# Designing a minibinder against Stenotrophomonas glutathione peroxidase

The target is glutathione peroxidase from Stenotrophomonas, or possibly one domain of it.

Target sequence: MSDTPPDRLAVNPTSPFHDPAMLERGIGVRFNGIERDDVEEYSISEGWIRVQAGKARDRRGNPMTLKINGSVEAYFLAGRNE

Starting binder: SEEMSEEQFEIYKEIFISLMKQYKEQNDATPEELYEVFEQFVEDFPPEHKELFKELFLEFLKQ

The predicted pose of the binder on its target:
């Protein structure tokens, strides 16, 4: 119960939800029942993930990200092994 | 191996549909601009998958 990932977590170090200690533990994300390895940010309570849109870029040449709504589960990867 | 799995394909299909919709709405994008974004999205995909996404792209434009 007390050893669960945070409700919201971001890989981007400029985000207020960036948490290097949590990220170092290894966080797995399941979205709509499917394990994902492309998640840059998630919110369990709001129900979304943020992912890169492949190699697509915006009009300024920056990598695009997308917020996709759905069911989010997060878990610690280290707790899955012995 | 380097092959795109069925699961990865379904994931990218979901992302692609969201990308086209959000890009068009947020930028008031022309079909030509959407086509450029489509090409960037599939750039590294296997040829068979590029063709499938091209069909999705063309169907999106019909709306």
């Amino acid at each position: 119960m007390s050893d669960t990932p945070p409700d919201r977590l971001a890989v981007n170090p400029t985000s207020p939800f960036h948490d290097p200690a949590m990220l170092e533990r290894g966080i797995g994300v399941r979205f709509n029942g499917i394990e994902r390895d492309d998640v840059e940010e998630y919110s369990i309570s709001e129900g979304w993930i943020r992912v890169q849109a492949g190699k697509a870029r915006d009009r300024r040449g920056n990598p695009m990200t997308l917020k996709i709504n759905g069911s989010v589960e997060a878990y610690f990867l280290a707790g899955r092994n012995e | 191996s380097e092959e795109m799995s069925e699961e990865q394909f379904e994931i990218y299909k979901e992302i692609f549909i969201s990308l086209m919709k959000q890009y068009k709405e947020q930028n008031d994008a022309t079909p030509e601009e959407l086509y450029e974004v489509f090409e960037q999205f599939v750039e590294d995909f296997p040829p068979e998958h590029k063709e499938l996404f091209k069909e999705l792209f063309l169907e999106f434009l019909k709306q």

Every gain, loss and unchanged result below, like every structure, comes from calculation rather than measurement.

## Helix 1 beside the target's Ile68 and Ile34

What does S18A, in the binder's first helix, do to the starting design?

Prediction: The variant scores above the start. Ser18 only grazes the target's Leu66 and Ile68, whereas Ala18 rests against Ile68. A small nonpolar side chain probably suits these greasy strand residues better than a hydroxyl does. This variant becomes the baseline, the design on which further substitutions are made.

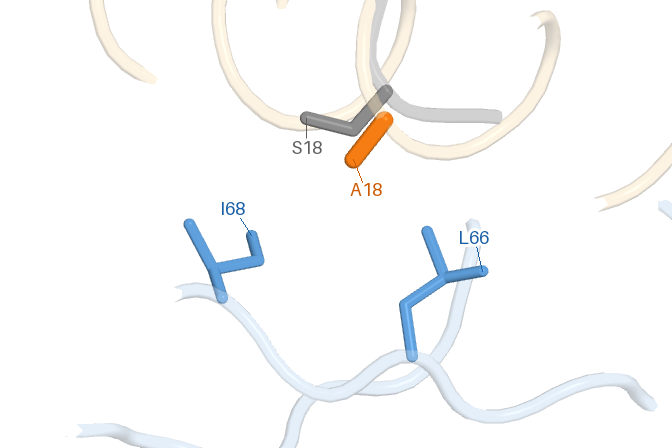
S18A beside the target's Leu66 and Ile68, with the old side chain in gray, the new one in orange and target residues in blue. Only one of the repeated predictions is pictured each time, with dashes for its possible hydrogen bonds; the discussion ignores those that don't recur across predictions.

How do E7Q and E14K, both in helix 1, fare together?

Prediction: Predicted affinity decreases, so the baseline stands. Gln7 keeps the contact that Glu7 makes with the target's Ile34. Glu14, however, lies against the target's Phe31 and Ile68 and forms a salt bridge with Arg36, while Lys14 merely brushes Ile68 and Asn69. The binder's Ile11 also shifts from Arg36 to Phe31. Placing a positive charge near an arginine is the likelier cause, though the pair does not isolate it.

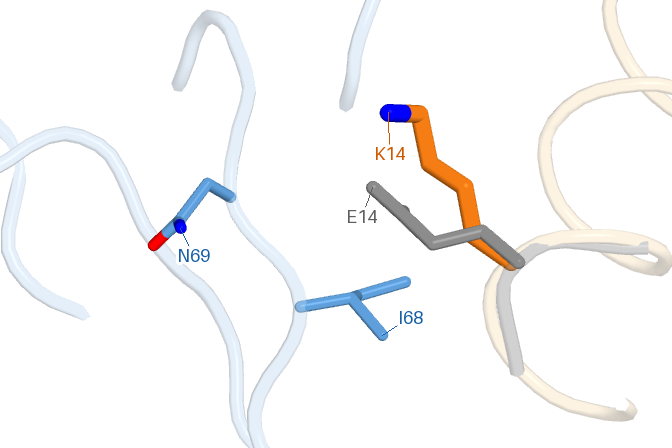
E14K near the target's Ile68 and Asn69, with the old binder laid onto the new pose.

What happens with E6K and E7K, at the beginning of helix 1?

Prediction: The calculation favors the pair, and both lysines join the baseline. Position 6 has no lasting contact with the target in either form, and Lys7 leans on the target's Ile34 just as Glu7 does. The contacts therefore leave the gain unexplained. One possibility is that positive charge is more welcome than negative near the target's Glu35.

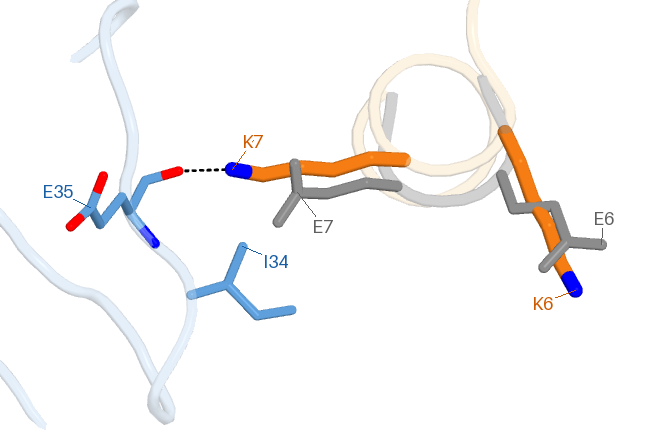
E7K and E6K, shown with the target's Ile34 and Glu35.

## The stretch from the target's Lys55 to Thr65

What follows from combining E2N, near the binder's N-terminus, with Q40K in helix 2?

Prediction: The variant scores level with the baseline and is not kept. Residue 2 stays clear of the target. Gln40 touches the target's Ala56 and hydrogen-bonds to the backbone of Arg57; Lys40 gives up that bond but lies along both Lys55 and Ala56. The exchange may be roughly even.

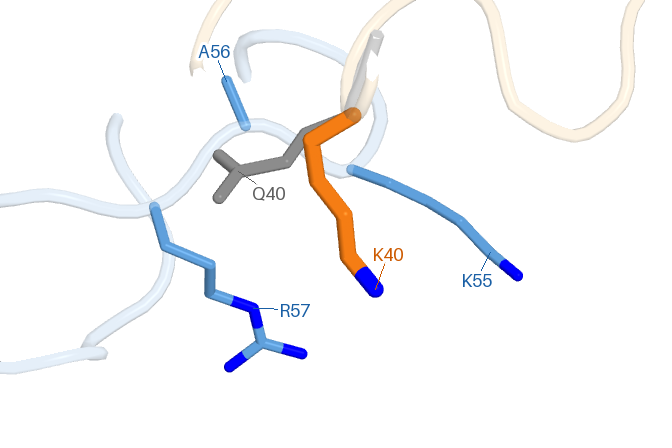
Q40K with the target's Lys55, Ala56 and Arg57.

How does the calculation treat Q26R, toward the end of helix 1?

Prediction: Predicted affinity is essentially unchanged, and Gln26 stays. The glutamine has no persistent partner, while the longer arginine reaches the target's Met64 and hydrogen-bonds to the backbone of Thr65. These added contacts bring no clear benefit, perhaps because holding a flexible, well-solvated side chain in place costs about as much as it returns.

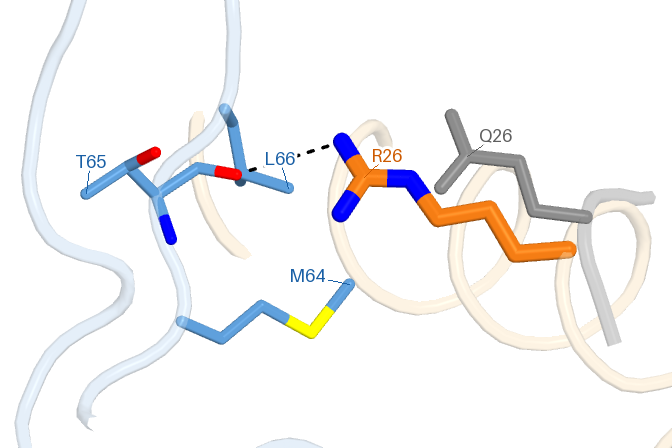
Q26R with the target's Met64, Thr65 and Leu66.

What is the combined effect of E2N, K24G, Q40M and F60Y?

Prediction: This set scores below the baseline and is dropped. Only position 40 engages the target: methionine keeps the contact with Ala56 but cannot make glutamine's hydrogen bond to the Arg57 backbone. Lys40 also lacks that bond without an overall penalty, so its loss is an incomplete explanation. Gly24 may loosen helix 1, but the four effects cannot be separated.

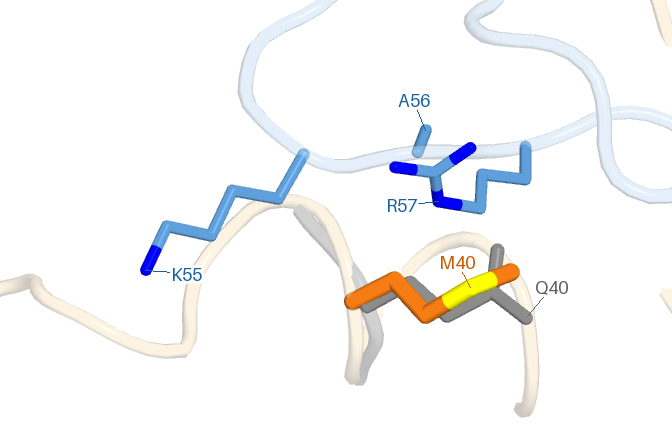
Q40M with the target's Lys55, Ala56 and Arg57.

What does D44S do on its own, in the loop after helix 2?

Prediction: It is disfavored by the calculation, so Asp44 remains. The aspartate sits against the target's Lys55 and forms a salt bridge with it. Serine, shorter and uncharged, hardly reaches the lysine. Since nothing else is substituted, the result points to the value of a negative charge here.

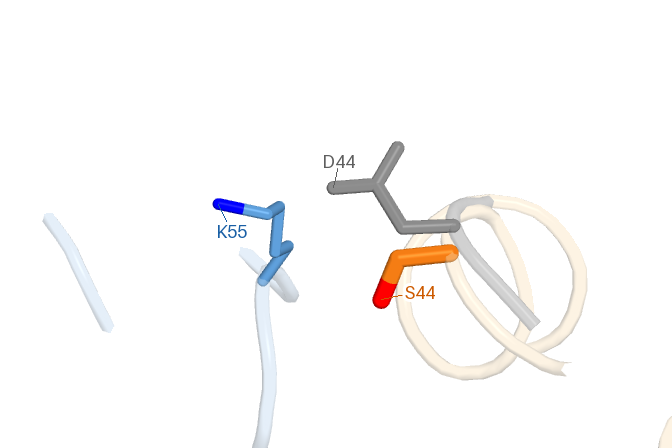
D44S beside the target's Lys55.

## The target's Arg36 and Arg59, and the binder's outer surface

How does E14L, in the middle of helix 1, compare with the baseline?

Prediction: Predicted affinity decreases, and the substitution is discarded. Glu14 pairs with the target's Arg36 and touches Ile68, whereas leucine only skims Phe31, Asn32, Ile68 and Asn69. Elsewhere, the binder's Met4 and Ile11 gain nonpolar contacts, but its Gln22 loses a hydrogen bond to the backbone of the target's Lys67. As with Lys14, the salt bridge is gone, and extra hydrophobic contact apparently cannot replace it.

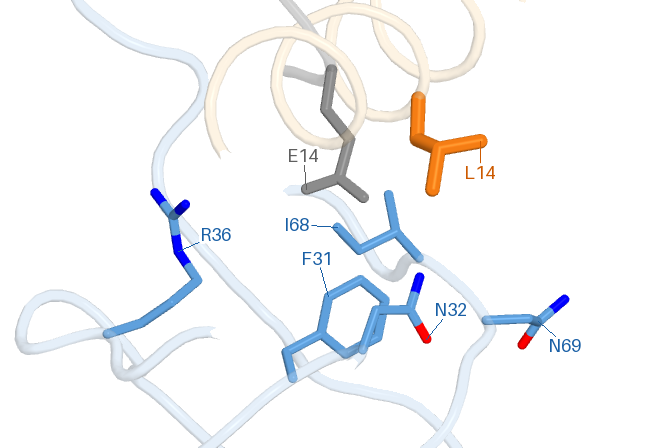
E14L among the target's Phe31, Asn32, Arg36, Ile68 and Asn69.

What results from Y23E and N27S, at the far end of helix 1?

Prediction: The variant scores far below the baseline and is set aside. Glu23 still meets the target's Met64, but offers a charge where tyrosine offers an aromatic ring. Asn27 lies against the target's Arg59 and makes a backbone hydrogen bond to it; Ser27 does neither. The binder's Leu19 also loses touch with Leu66, and its Gln22 with the Lys67 backbone, suggesting that this end of the helix sits less securely.

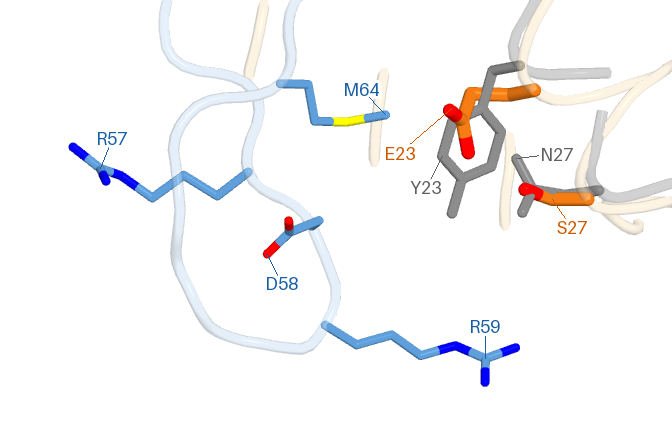
Y23E and N27S with the target's Arg57, Asp58, Arg59 and Met64.

How do K7F, E14D, A29L and E33M perform together?

Prediction: The calculation strongly disfavors them, and none is retained. It finds no reliable binding arrangement, so the new contacts are unknown. In the baseline, Glu14 and Glu33 form salt bridges with the target's Arg36 and Arg59, respectively, while Lys7 touches Ile34 and Ala29 just grazes Arg59. Methionine removes one charge, and aspartate may be too short to place the other. Disturbing both ends of the interface could explain the result.

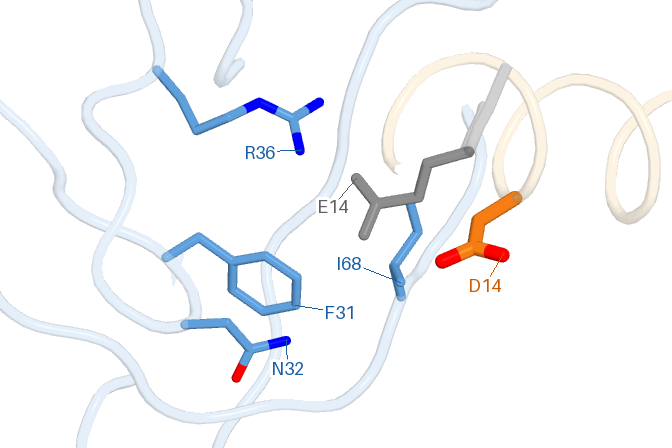
E14D with the target's Phe31, Asn32, Arg36 and Ile68.

What about Y12Q and K21E in helix 1, combined with E48G and H49N in helix 3?

Prediction: The variant scores above the baseline and replaces it, carrying all four substitutions forward. None of these positions holds a contact with the target before or after. Nearby, the binder's Glu14 settles against Phe31 and its Ala18 against Ile68, while Gln22 eases away from Leu66 and Phe41 from Gly54. The benefit may be indirect, through the binder's fold or seating, and no single substitution can be credited.

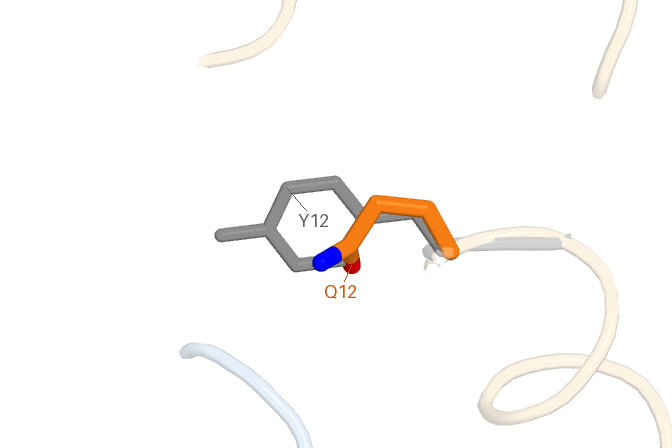
Y12Q, with no target residue close enough to be drawn.

## The central nonpolar patch and its charged borders

What do I11L and L19F in helix 1 do alongside V37F and Q40W in helix 2?

Prediction: Predicted affinity decreases sharply, leaving the baseline as it is. The complex cannot be modelled with confidence. In the baseline, Leu19 nestles among the target's Ala53, Ala56, Met64 and Leu66, with Val37 and Gln40 also near Ala56, and Ile11 lies against Arg36. Three larger aromatic side chains around Ala56 plausibly overcrowd the patch, although any one alone is untested.

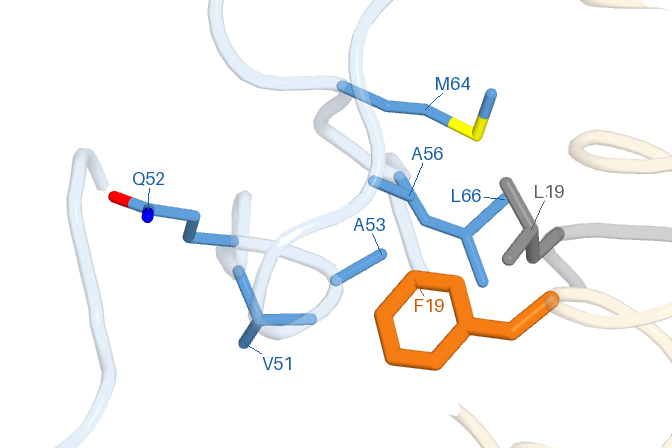
L19F with the target's Val51, Gln52, Ala53, Ala56, Met64 and Leu66.

What is the effect of K7F, I11D, Q22A and N27D, spread along helix 1?

Prediction: This combination is heavily disfavored and goes no further. Again, no trustworthy pose emerges. In the current baseline, Lys7 touches the target's Ile34 and hydrogen-bonds to the Glu35 backbone, and Gln22 bonds to the Lys67 backbone. Phenylalanine and alanine side chains cannot supply such bonds. The aspartates put charge where Ile11 and Asn27 lie against the target's Arg36 and Arg59, so an acid near an arginine is evidently no guarantee, though the individual effects remain unknown.

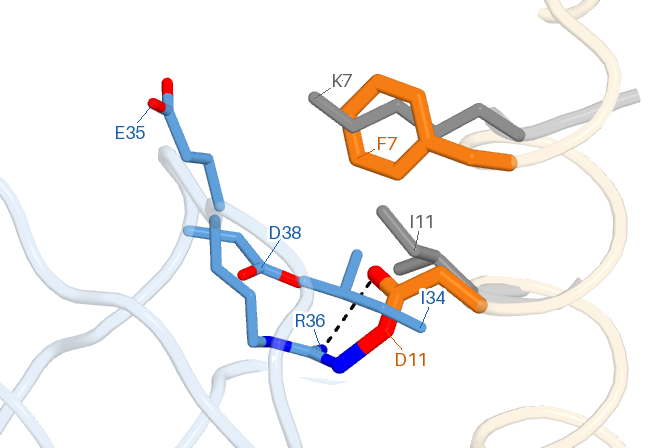
I11D and K7F with the target's Ile34, Glu35, Arg36 and Asp38.

How does Q40K behave when paired with I17Y in helix 1?

Prediction: Predicted affinity increases, and the pair enters the baseline. Residue 17 stays off the target. Lys40 trades glutamine's contacts with the target's Ala56 and Arg57 for one with Lys55. Meanwhile, the binder's Glu43 gains a salt bridge to Lys55 and its Gln22 returns to Leu66. The new bridge may help, but Q40K with E2N is neutral on an earlier baseline, so Tyr17 or the intervening substitutions may matter too.

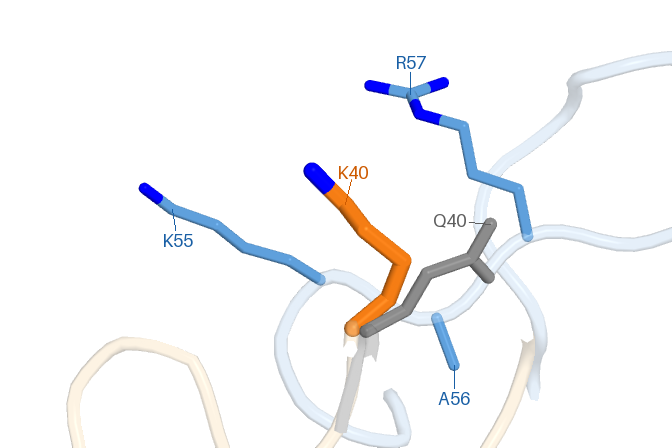
Q40K, shown with the target's Lys55, Ala56 and Arg57.

What happens with E14A in helix 1 and E43Q in helix 2?

Prediction: The variant falls far below the baseline in score, so both glutamates stay. Ala14 loses the salt bridge to the target's Arg36 and the contact with Phe31, and scarcely reaches Ile68. Gln43 cannot form a salt bridge with Lys55. The binder's Ile11 again slides from Arg36 toward Phe31, and its Lys7 loses the bond to Glu35. Removing both charge pairs at once probably accounts for the size of the drop.

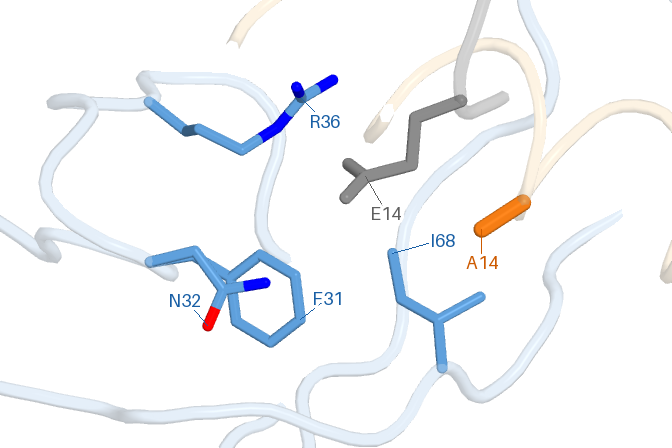
E14A with the target's Phe31, Asn32, Arg36 and Ile68.

How do D28F, in the loop after helix 1, and E33R, in helix 2, fare?

Prediction: The calculation disfavors them by a wide margin, and the baseline holds. Asp28 lightly touches the target's Arg59 and Glu33 forms a salt bridge with it, but neither replacement engages the target. The binder's Asn27 also loses its hydrogen bond to Arg59, and its Leu19 parts from Ala56 and Met64. Removing two acids and adding a positive charge likely drives this target loop away.

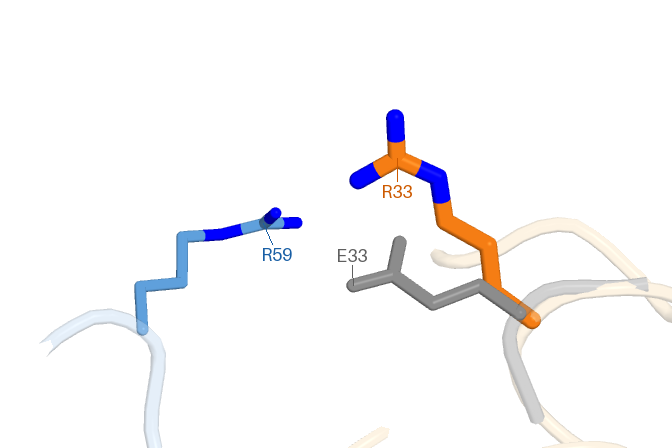
E33R with the target's Arg59.

## The interface as a whole

The best design carries E6K, E7K, Y12Q, I17Y, S18A, K21E, Q40K, E48G and H49N. It scores far above the start, and its interface is modelled with confidence.

Final binder: SEEMSKKQFEIQKEIFYALMEQYKEQNDATPEELYEVFEKFVEDFPPGNKELFKELFLEFLKQ

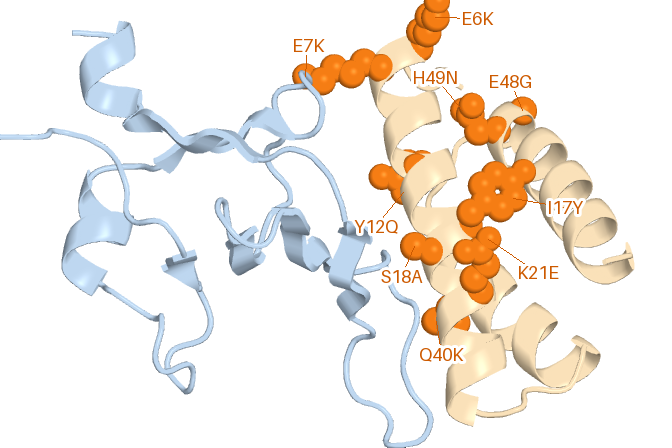
The whole final complex, with the target in pale blue, the binder in pale orange and side chains that differ from the start as orange spheres.

The predictions favor a nonpolar center bordered by acidic side chains. At the center, the binder's Ile15, Leu19, Tyr23 and Phe41 cover the target's Val51, Ala53, Ala56, Met64 and Leu66, and alanine is preferred to serine at position 18, beside Ile68. Around it, Glu14 pairs with the target's Arg36, Glu33 with Arg59, and Glu43 and Asp44 with Lys55. Single substitutions support Ala18, Glu14 and Asp44 directly; the case for the others rests on combined changes or modelled contacts.

The favored design also keeps Ile11 against the target's Arg36, Asn27 against Arg59, and hydrogen bonds from Lys7 and Gln22 to the target's backbone. Position 40 accepts glutamine or lysine, and position 26 glutamine or arginine. The calculations advise against neutralizing or reversing the bordering acids, crowding the Ala56 region with several aromatic rings, or replacing Tyr23 and Asn27 together.